Our target was a cyanobacterial biotin carboxylase, possibly just one domain of it. Its site was mostly loops, with a few strand residues, and mixed aromatic and charged side chains.

Target: MNFRAFYGVVMTVAIAIATWFWMPPAWAMTQITLSDLSYKDCPAEFSEGLVTSDGSGNPANCFIITGTAKNPTNKMVYDADVYGRIYDANDNNVLPNRTRVGKIDEVPPGESNFEVRISVPVNNPLPLSLKQFKASGFASAVRIEHF

Starting binder: MEEKEETIKRIIALLEKLAKYPPEFAEFSEELIEALFGDELDEVIQRTMKFISYQAQNVLPEIGDEKIKKFIRKTMKELFKDLRELEELLQ

This is the structural model for those sequences.
Amino acid sequence: MNFRAFYGVVMTVAIAIATWFWMPPAWAMTQITLSDLSYKDCPAEFSEGLVTSDGSGNPANCFIITGTAKNPTNKMVYDADVYGRIYDANDNNVLPNRTRVGKIDEVPPGESNFEVRISVPVNNPLPLSLKQFKASGFASAVRIEHF
Amino acid sequence: MEEKEETIKRIIALLEKLAKYPPEFAEFSEELIEALFGDELDEVIQRTMKFISYQAQNVLPEIGDEKIKKFIRKTMKELFKDLRELEELLQ
């Protein structure tokens, strides 16, 4: 199986689109700025039996990432995916094979608080460093089509 | 496993068709494209279906050329069929 051939083809398509000309993002994803990042322990009921989200099944600690989301538009943003890098006390990336951290269901216009729950392997020592966090979502609620 | 790989190849071909025509549907956010290459394919399938649904609901109605609109809608329908097939193969 050559998963990298899939990646190469999709990246080629994306590059070709970008080189044709920029289009206004009126129908594209809305970018959300994330700031004032911190984290706290999850409530105890979410911590029992928790395993990592990377599919390994290793024991995990539960944390809630908190911060301020800034939606620069006058429209609600829906299903905003949160991206970022999370490092442990030894500067190891706790999610080395992905950058998507979680989702914010709705981001109202202007500034609002957000929370995203994460699972971190128990062998990643604290404190965590939260870097390069950003988000993007849709300018309207999206229902999955039934073509 | 070869069925899964063949379904992915069909999905890529359909994405290439959409990227070709029209320019308003060709643009993907860099974040969405990076998510396609993450290590959680089921999440990627759902995100792709949602992105295409957004386009079908909010952008496709604004296309004036009915021939182009019909082509895009047909391609989106084929893409959803293959995405649902891939989703089933992962279960």

This 91-residue minibinder lay with helix 3 across target F138, V142 and I144, helix 2 against W27, and helix 4 against F147. Every structure and outcome here was computed, and none came from an assay.

## Design 1

Introduced into the binder, E43D+Q57S compromised predicted affinity. No reliable pose emerged. In helix 3, E43 had paired with target R100, and Q57 had hydrogen-bonded to target E145 and the R143 backbone. The shorter side chains may have fallen short of those partners.

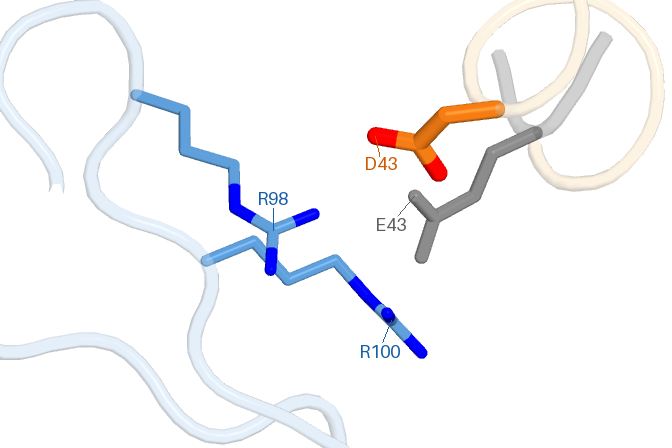
E43D overlaid on the earlier pose near target R98 and R100, with the old side chain gray, the new orange and target residues blue. Throughout, dashed lines are the polar contacts of just the one model drawn; the description keeps to bonds found in a majority of the models.

## Design 2

The predicted affinity of P23I+K50V came out behind the working design, still our starting binder. Its placement was uncertain. P23 had only grazed target W27, but K50 had reached target F138 and V142 and paired with D79. Valine probably lacked that reach.

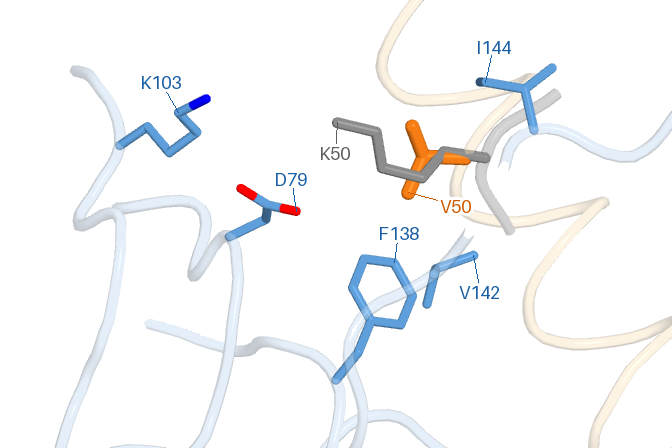
K50V near target D79, F138 and V142.

## Design 3

E5D+E40Y+R47K was predicted to bind about equally well, and was not kept. The pose shifted. Y40 traded a salt bridge with target R98 for packing on R85 and T99 and a hydrogen bond to Q132. K47 lost target D81 but packed on M29 and Y83, while D5 stayed off the interface. Gains and losses may have cancelled.

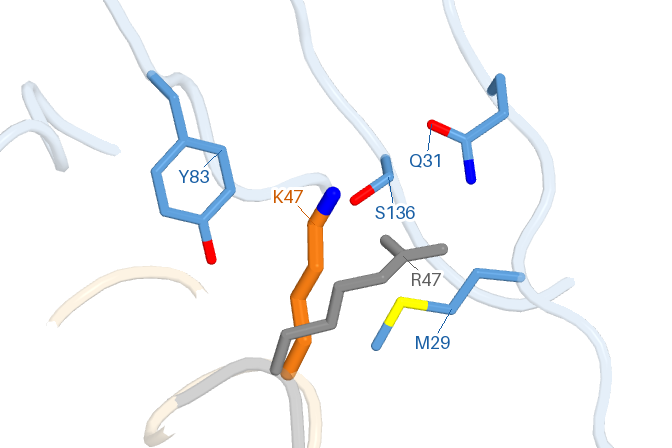
R47K near target M29 and Y83, with the old binder overlaid on the new pose.

## Design 4

E5K+P22S+V59Y improved predicted affinity and became the working design. Only position 59, in helix 3, touched the target, packing on W27 before and after. An aromatic ring may have suited that tryptophan better, though its effect was not isolated.

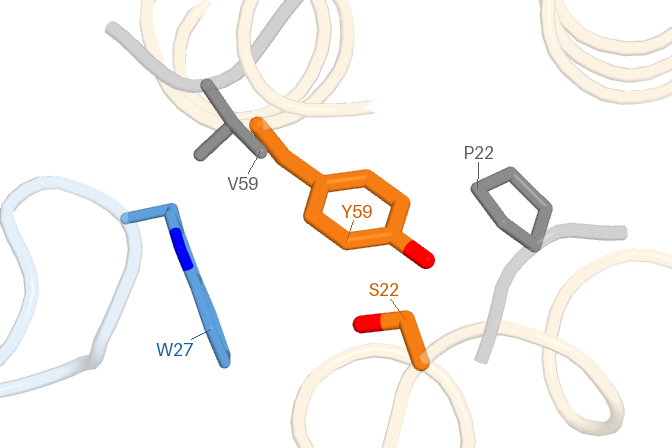
V59Y and P22S, with target W27.

## Design 5

A26G+T48G fell behind in predicted affinity. We got no dependable pose, and neither binder residue had held a steady contact. Glycine may instead have loosened helices 2 and 3.

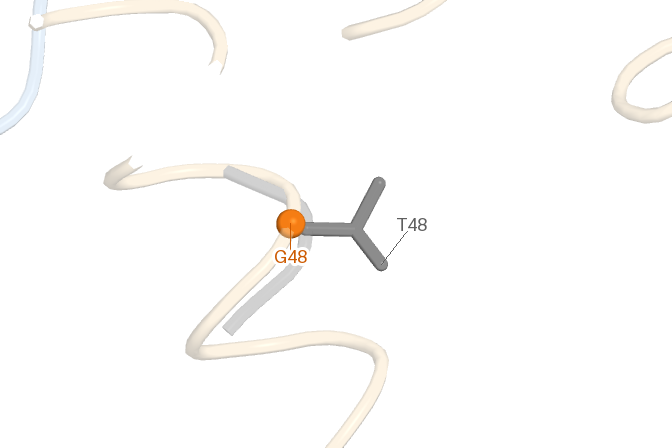
T48G overlaid on the earlier pose, with no target residue close enough to draw.

## Design 6

E43A+F80Y was predicted to bind far worse. The complex could not be placed reliably. E43 had by then only brushed target R100, whereas F80, in helix 4, had packed against target I144, E145 and F147. An added hydroxyl may have fitted poorly there.

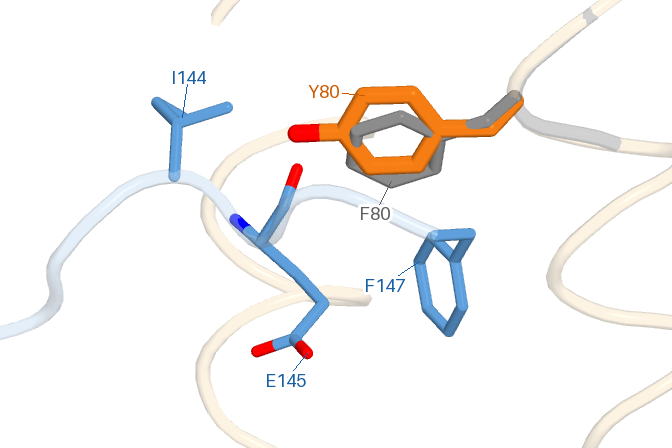
F80Y overlaid on the earlier pose near target I144, E145 and F147.

## Design 7

E43Q+S53R severely compromised predicted affinity. No convincing pose appeared. Binder S53 had nestled against target I144 and E145, hydrogen-bonding to the latter's backbone, so arginine was plausibly too large. Glutamine also removed the charge facing target R100.

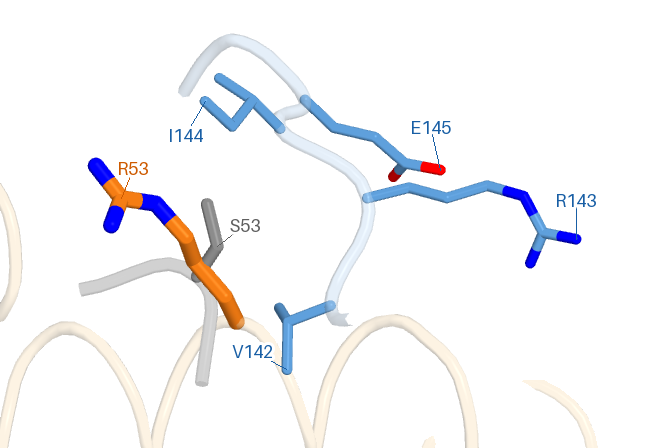
S53R near target R143, I144 and E145.

## Design 8

The predicted affinity of E27L+R47S+K50T trailed the working design. Its pose was unresolved. E27 had lacked a steady partner, but R47 and K50 had formed salt bridges with target D81 and D79. Short, neutral side chains probably sacrificed both charge pairing and packing.

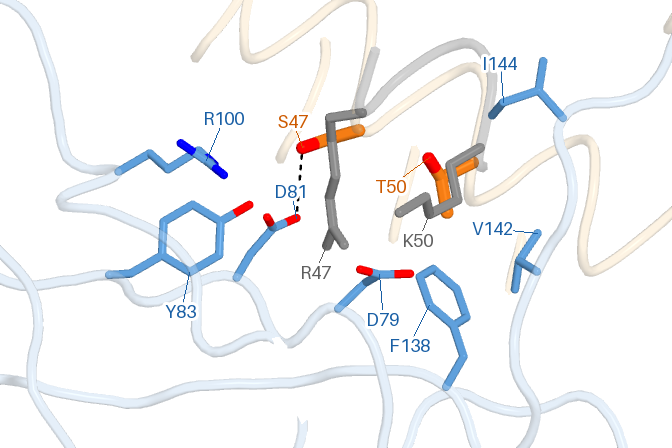
K50T and R47S near target D79, D81 and F138.

## Design 9

D39H+F51M+Y54V was predicted to bind much worse. We could not trust its placement. Binder loop residue D39 had touched target D54 and N97, and F51 had rested on target M29. Y54 had covered target W27, F138 and V142, a surface that valine could hardly span.

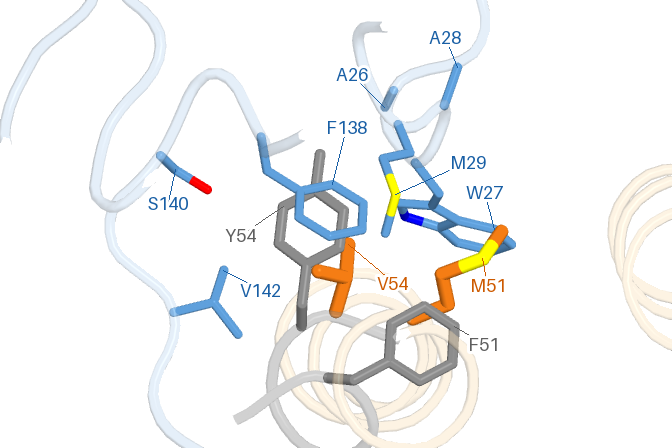
Y54V and F51M near target W27, M29, F138 and V142.

## Design 10

K50R+Y54V+M76N sharply reduced predicted affinity. Again, no pose was convincing. Arginine kept position 50 long and positive, but the Y54 ring was gone, and polar asparagine replaced a methionine that had packed on target F147. Lost hydrophobic contact was a plausible cause.

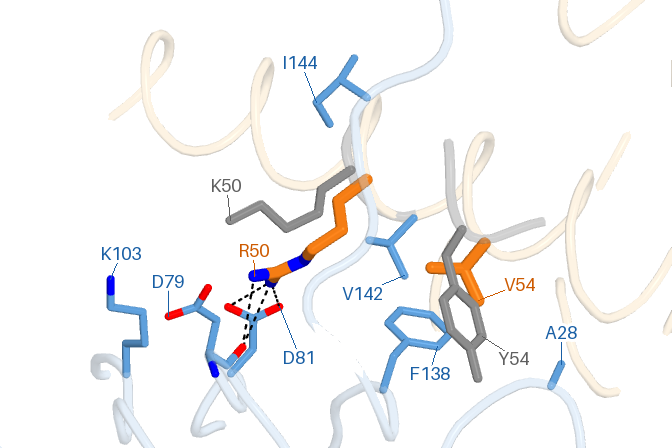
K50R and Y54V near target D79, F138 and V142.

## Design 11

K50R+M76F came out ahead in predicted affinity and became the working design. R50 packed on target F138 and I144 without the old D79 salt bridge. F76 kept the contact with target F147, perhaps benefiting from ring-to-ring packing. Since arginine was tolerated here, the other two replacements became the likelier culprits in design 10.

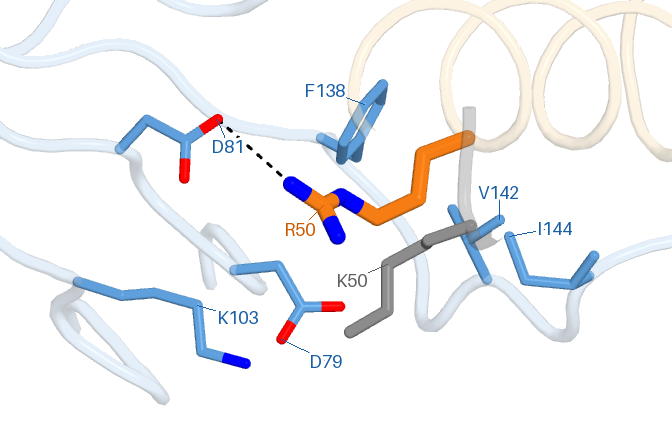
K50R near target D79, F138 and I144.

## Design 12

E27F+Q55Y was predicted to bind far better, and we carried it forward. In a shifted pose, F27 gave helix 2 a new contact with target Y83, and binder P23 settled against target P25, A26 and W27. Y55 gave up packing and a backbone hydrogen bond at target W27 and merely grazed A28. The new helix 2 packing seemed the likelier benefit.

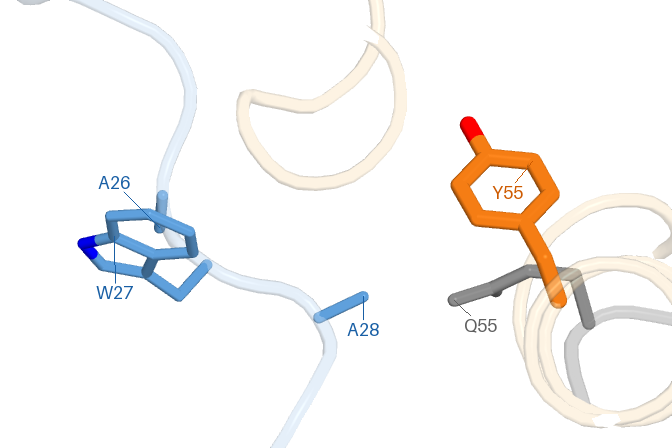
Q55Y near target A26, W27 and A28.

## Design 13

Q46Y+M49K greatly compromised predicted affinity. Its position on the target was uncertain. In helix 3, Q46 had made no steady contact and M49 had only skimmed target I144, so the old contacts explained little.

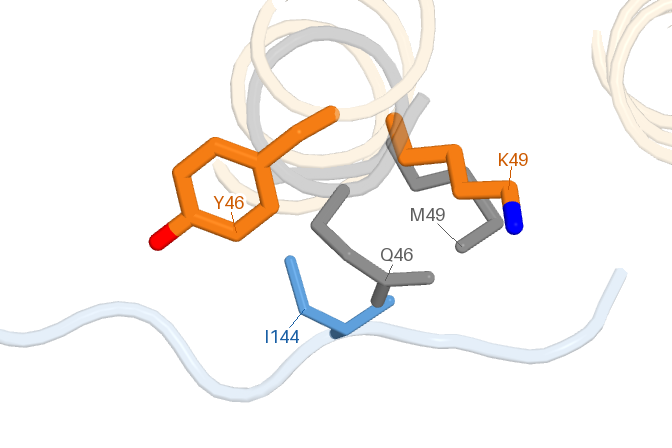
Q46Y and M49K, with target I144.

## Design 14

A26G+P61K came out behind in predicted affinity. Neither position held a target contact before or after, although binder R47 lost its hydrogen bond to target Y83. As in design 5, glycine may have destabilized helix 2.

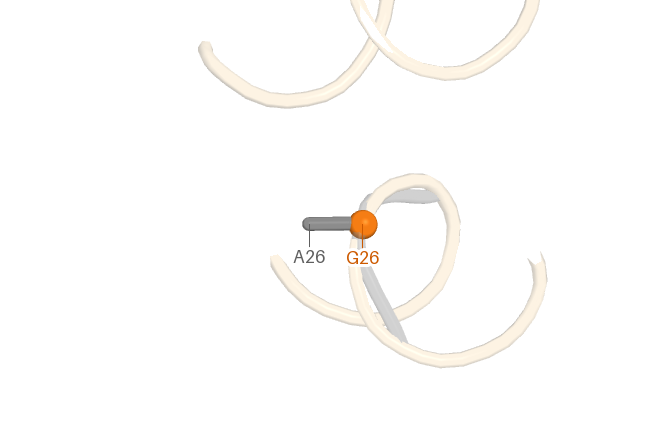
A26G with the old binder overlaid on the new pose and no target residue close enough to draw.

## Design 15

Q46Y+E62N was predicted to bind far worse. Y46 gained packing on target D81, R100 and I144, while N62 stayed clear. But the pose moved, separating binder F27 from target Y83 and binder E24 from target M29. The new ring may have displaced more valuable contacts.

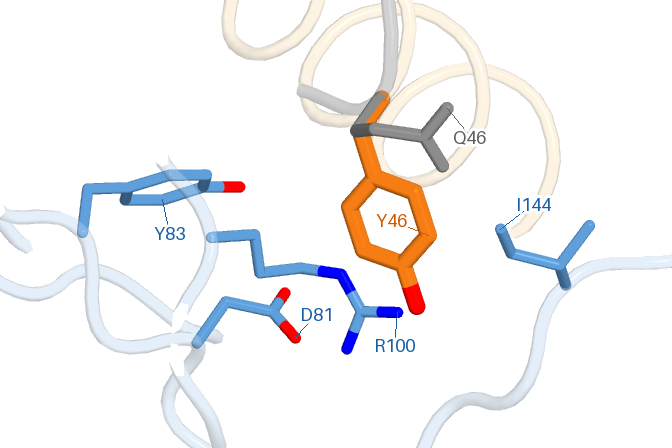
Q46Y near target D81, R100 and I144, with the old binder overlaid on the new pose.

## Design 16

F27V+E31N+E40N cut predicted affinity steeply. No reliable complex emerged. F27 had packed on target Y83, which E31 had only brushed, and E40 had paired with target R98. Losing both the ring and the salt bridge may have been too much.

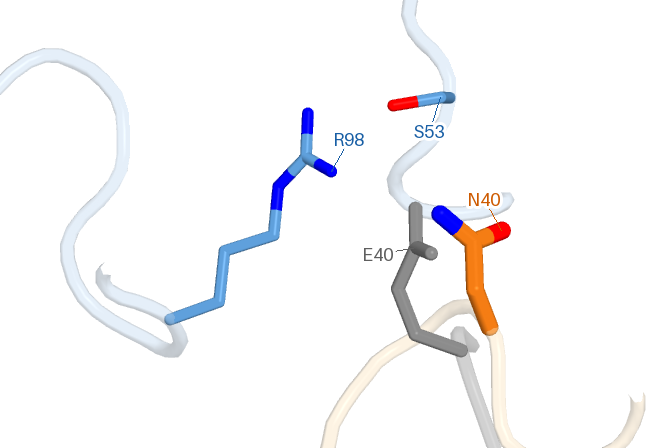
E40N overlaid on the earlier pose near target S53 and R98.

## Design 17

S29R+G38S+I52A came out about even in predicted affinity, and the working design stayed. R29 made no steady contact, S38 grazed target N97, and A52 lost the isoleucine's packing on target F147. That packing was apparently dispensable, or offset by a new hydrogen bond from binder R84 to the target E145 backbone.

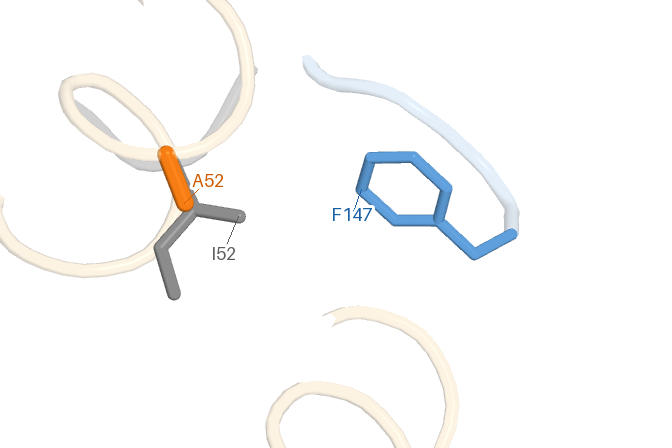
I52A beside target F147.

## Design 18

E24L+E43D+F51L was predicted to bind much worse. Its pose remained undetermined. E24 had hydrogen-bonded to the backbone of target A28 and M29, F51 had packed on both, and E43 had paired with target R100. The replacements plausibly weakened all three holds.

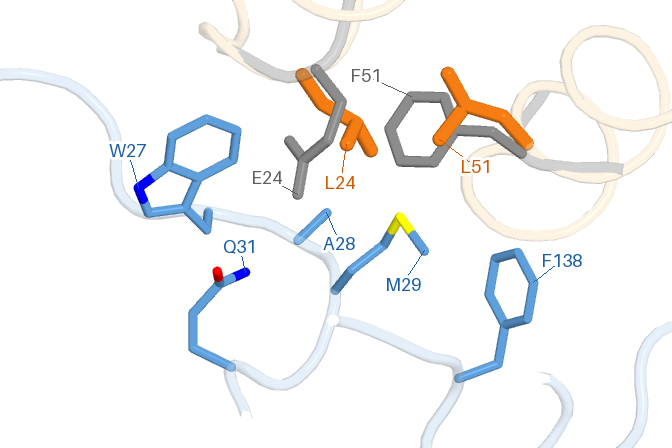
E24L and F51L overlaid on the earlier pose near target W27, A28 and M29.

## What the predictions favored

The best was design 12, which carried E5K+P22S+E27F+K50R+Q55Y+V59Y+M76F. It had a confidently modelled interface and was predicted to bind far better than the start.

Final binder: MEEKKETIKRIIALLEKLAKYSPEFAFFSEELIEALFGDELDEVIQRTMRFISYYAQNYLPEIGDEKIKKFIRKTFKELFKDLRELEELLQ

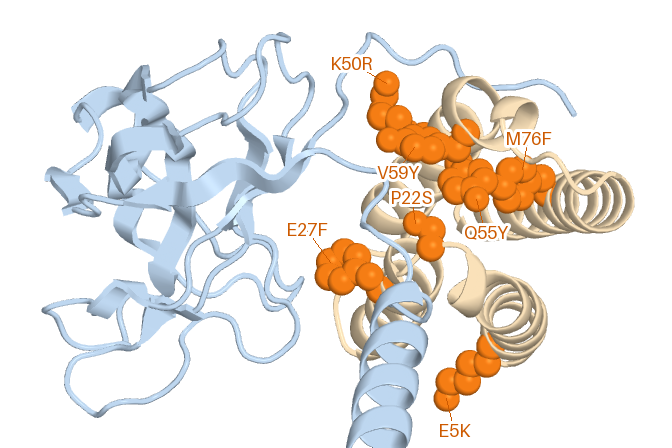
The final complex, with the target pale blue, the binder pale orange and side chains changed from the start as orange spheres.

Replacements always came in groups, so each preference was an inference. The predictions favored aromatic binder residues on the target's hydrophobic patches: F27 on Y83, F51 on A28 and M29, Y54 on F138 and V142, and F76 and F80 on F147. Binder position 50 suited a long side chain, with arginine packing along target F138, V142 and I144.

Around that packing, they favored polar anchors: small S53 and longer Q57 against the target backbone at E145 and R143, and E24 against it at A28 and M29. Binder E43 paired with target R100, and every design replacing it fared worse. The salt bridges from binder E40 and R47 to target R98 and D81 looked more exchangeable.

In the binder, the predictions argued against glycine within helices, short side chains at 50 or 54, bulk at 53, polar groups at 76 or 80, and tyrosine at 46, even when it added contacts.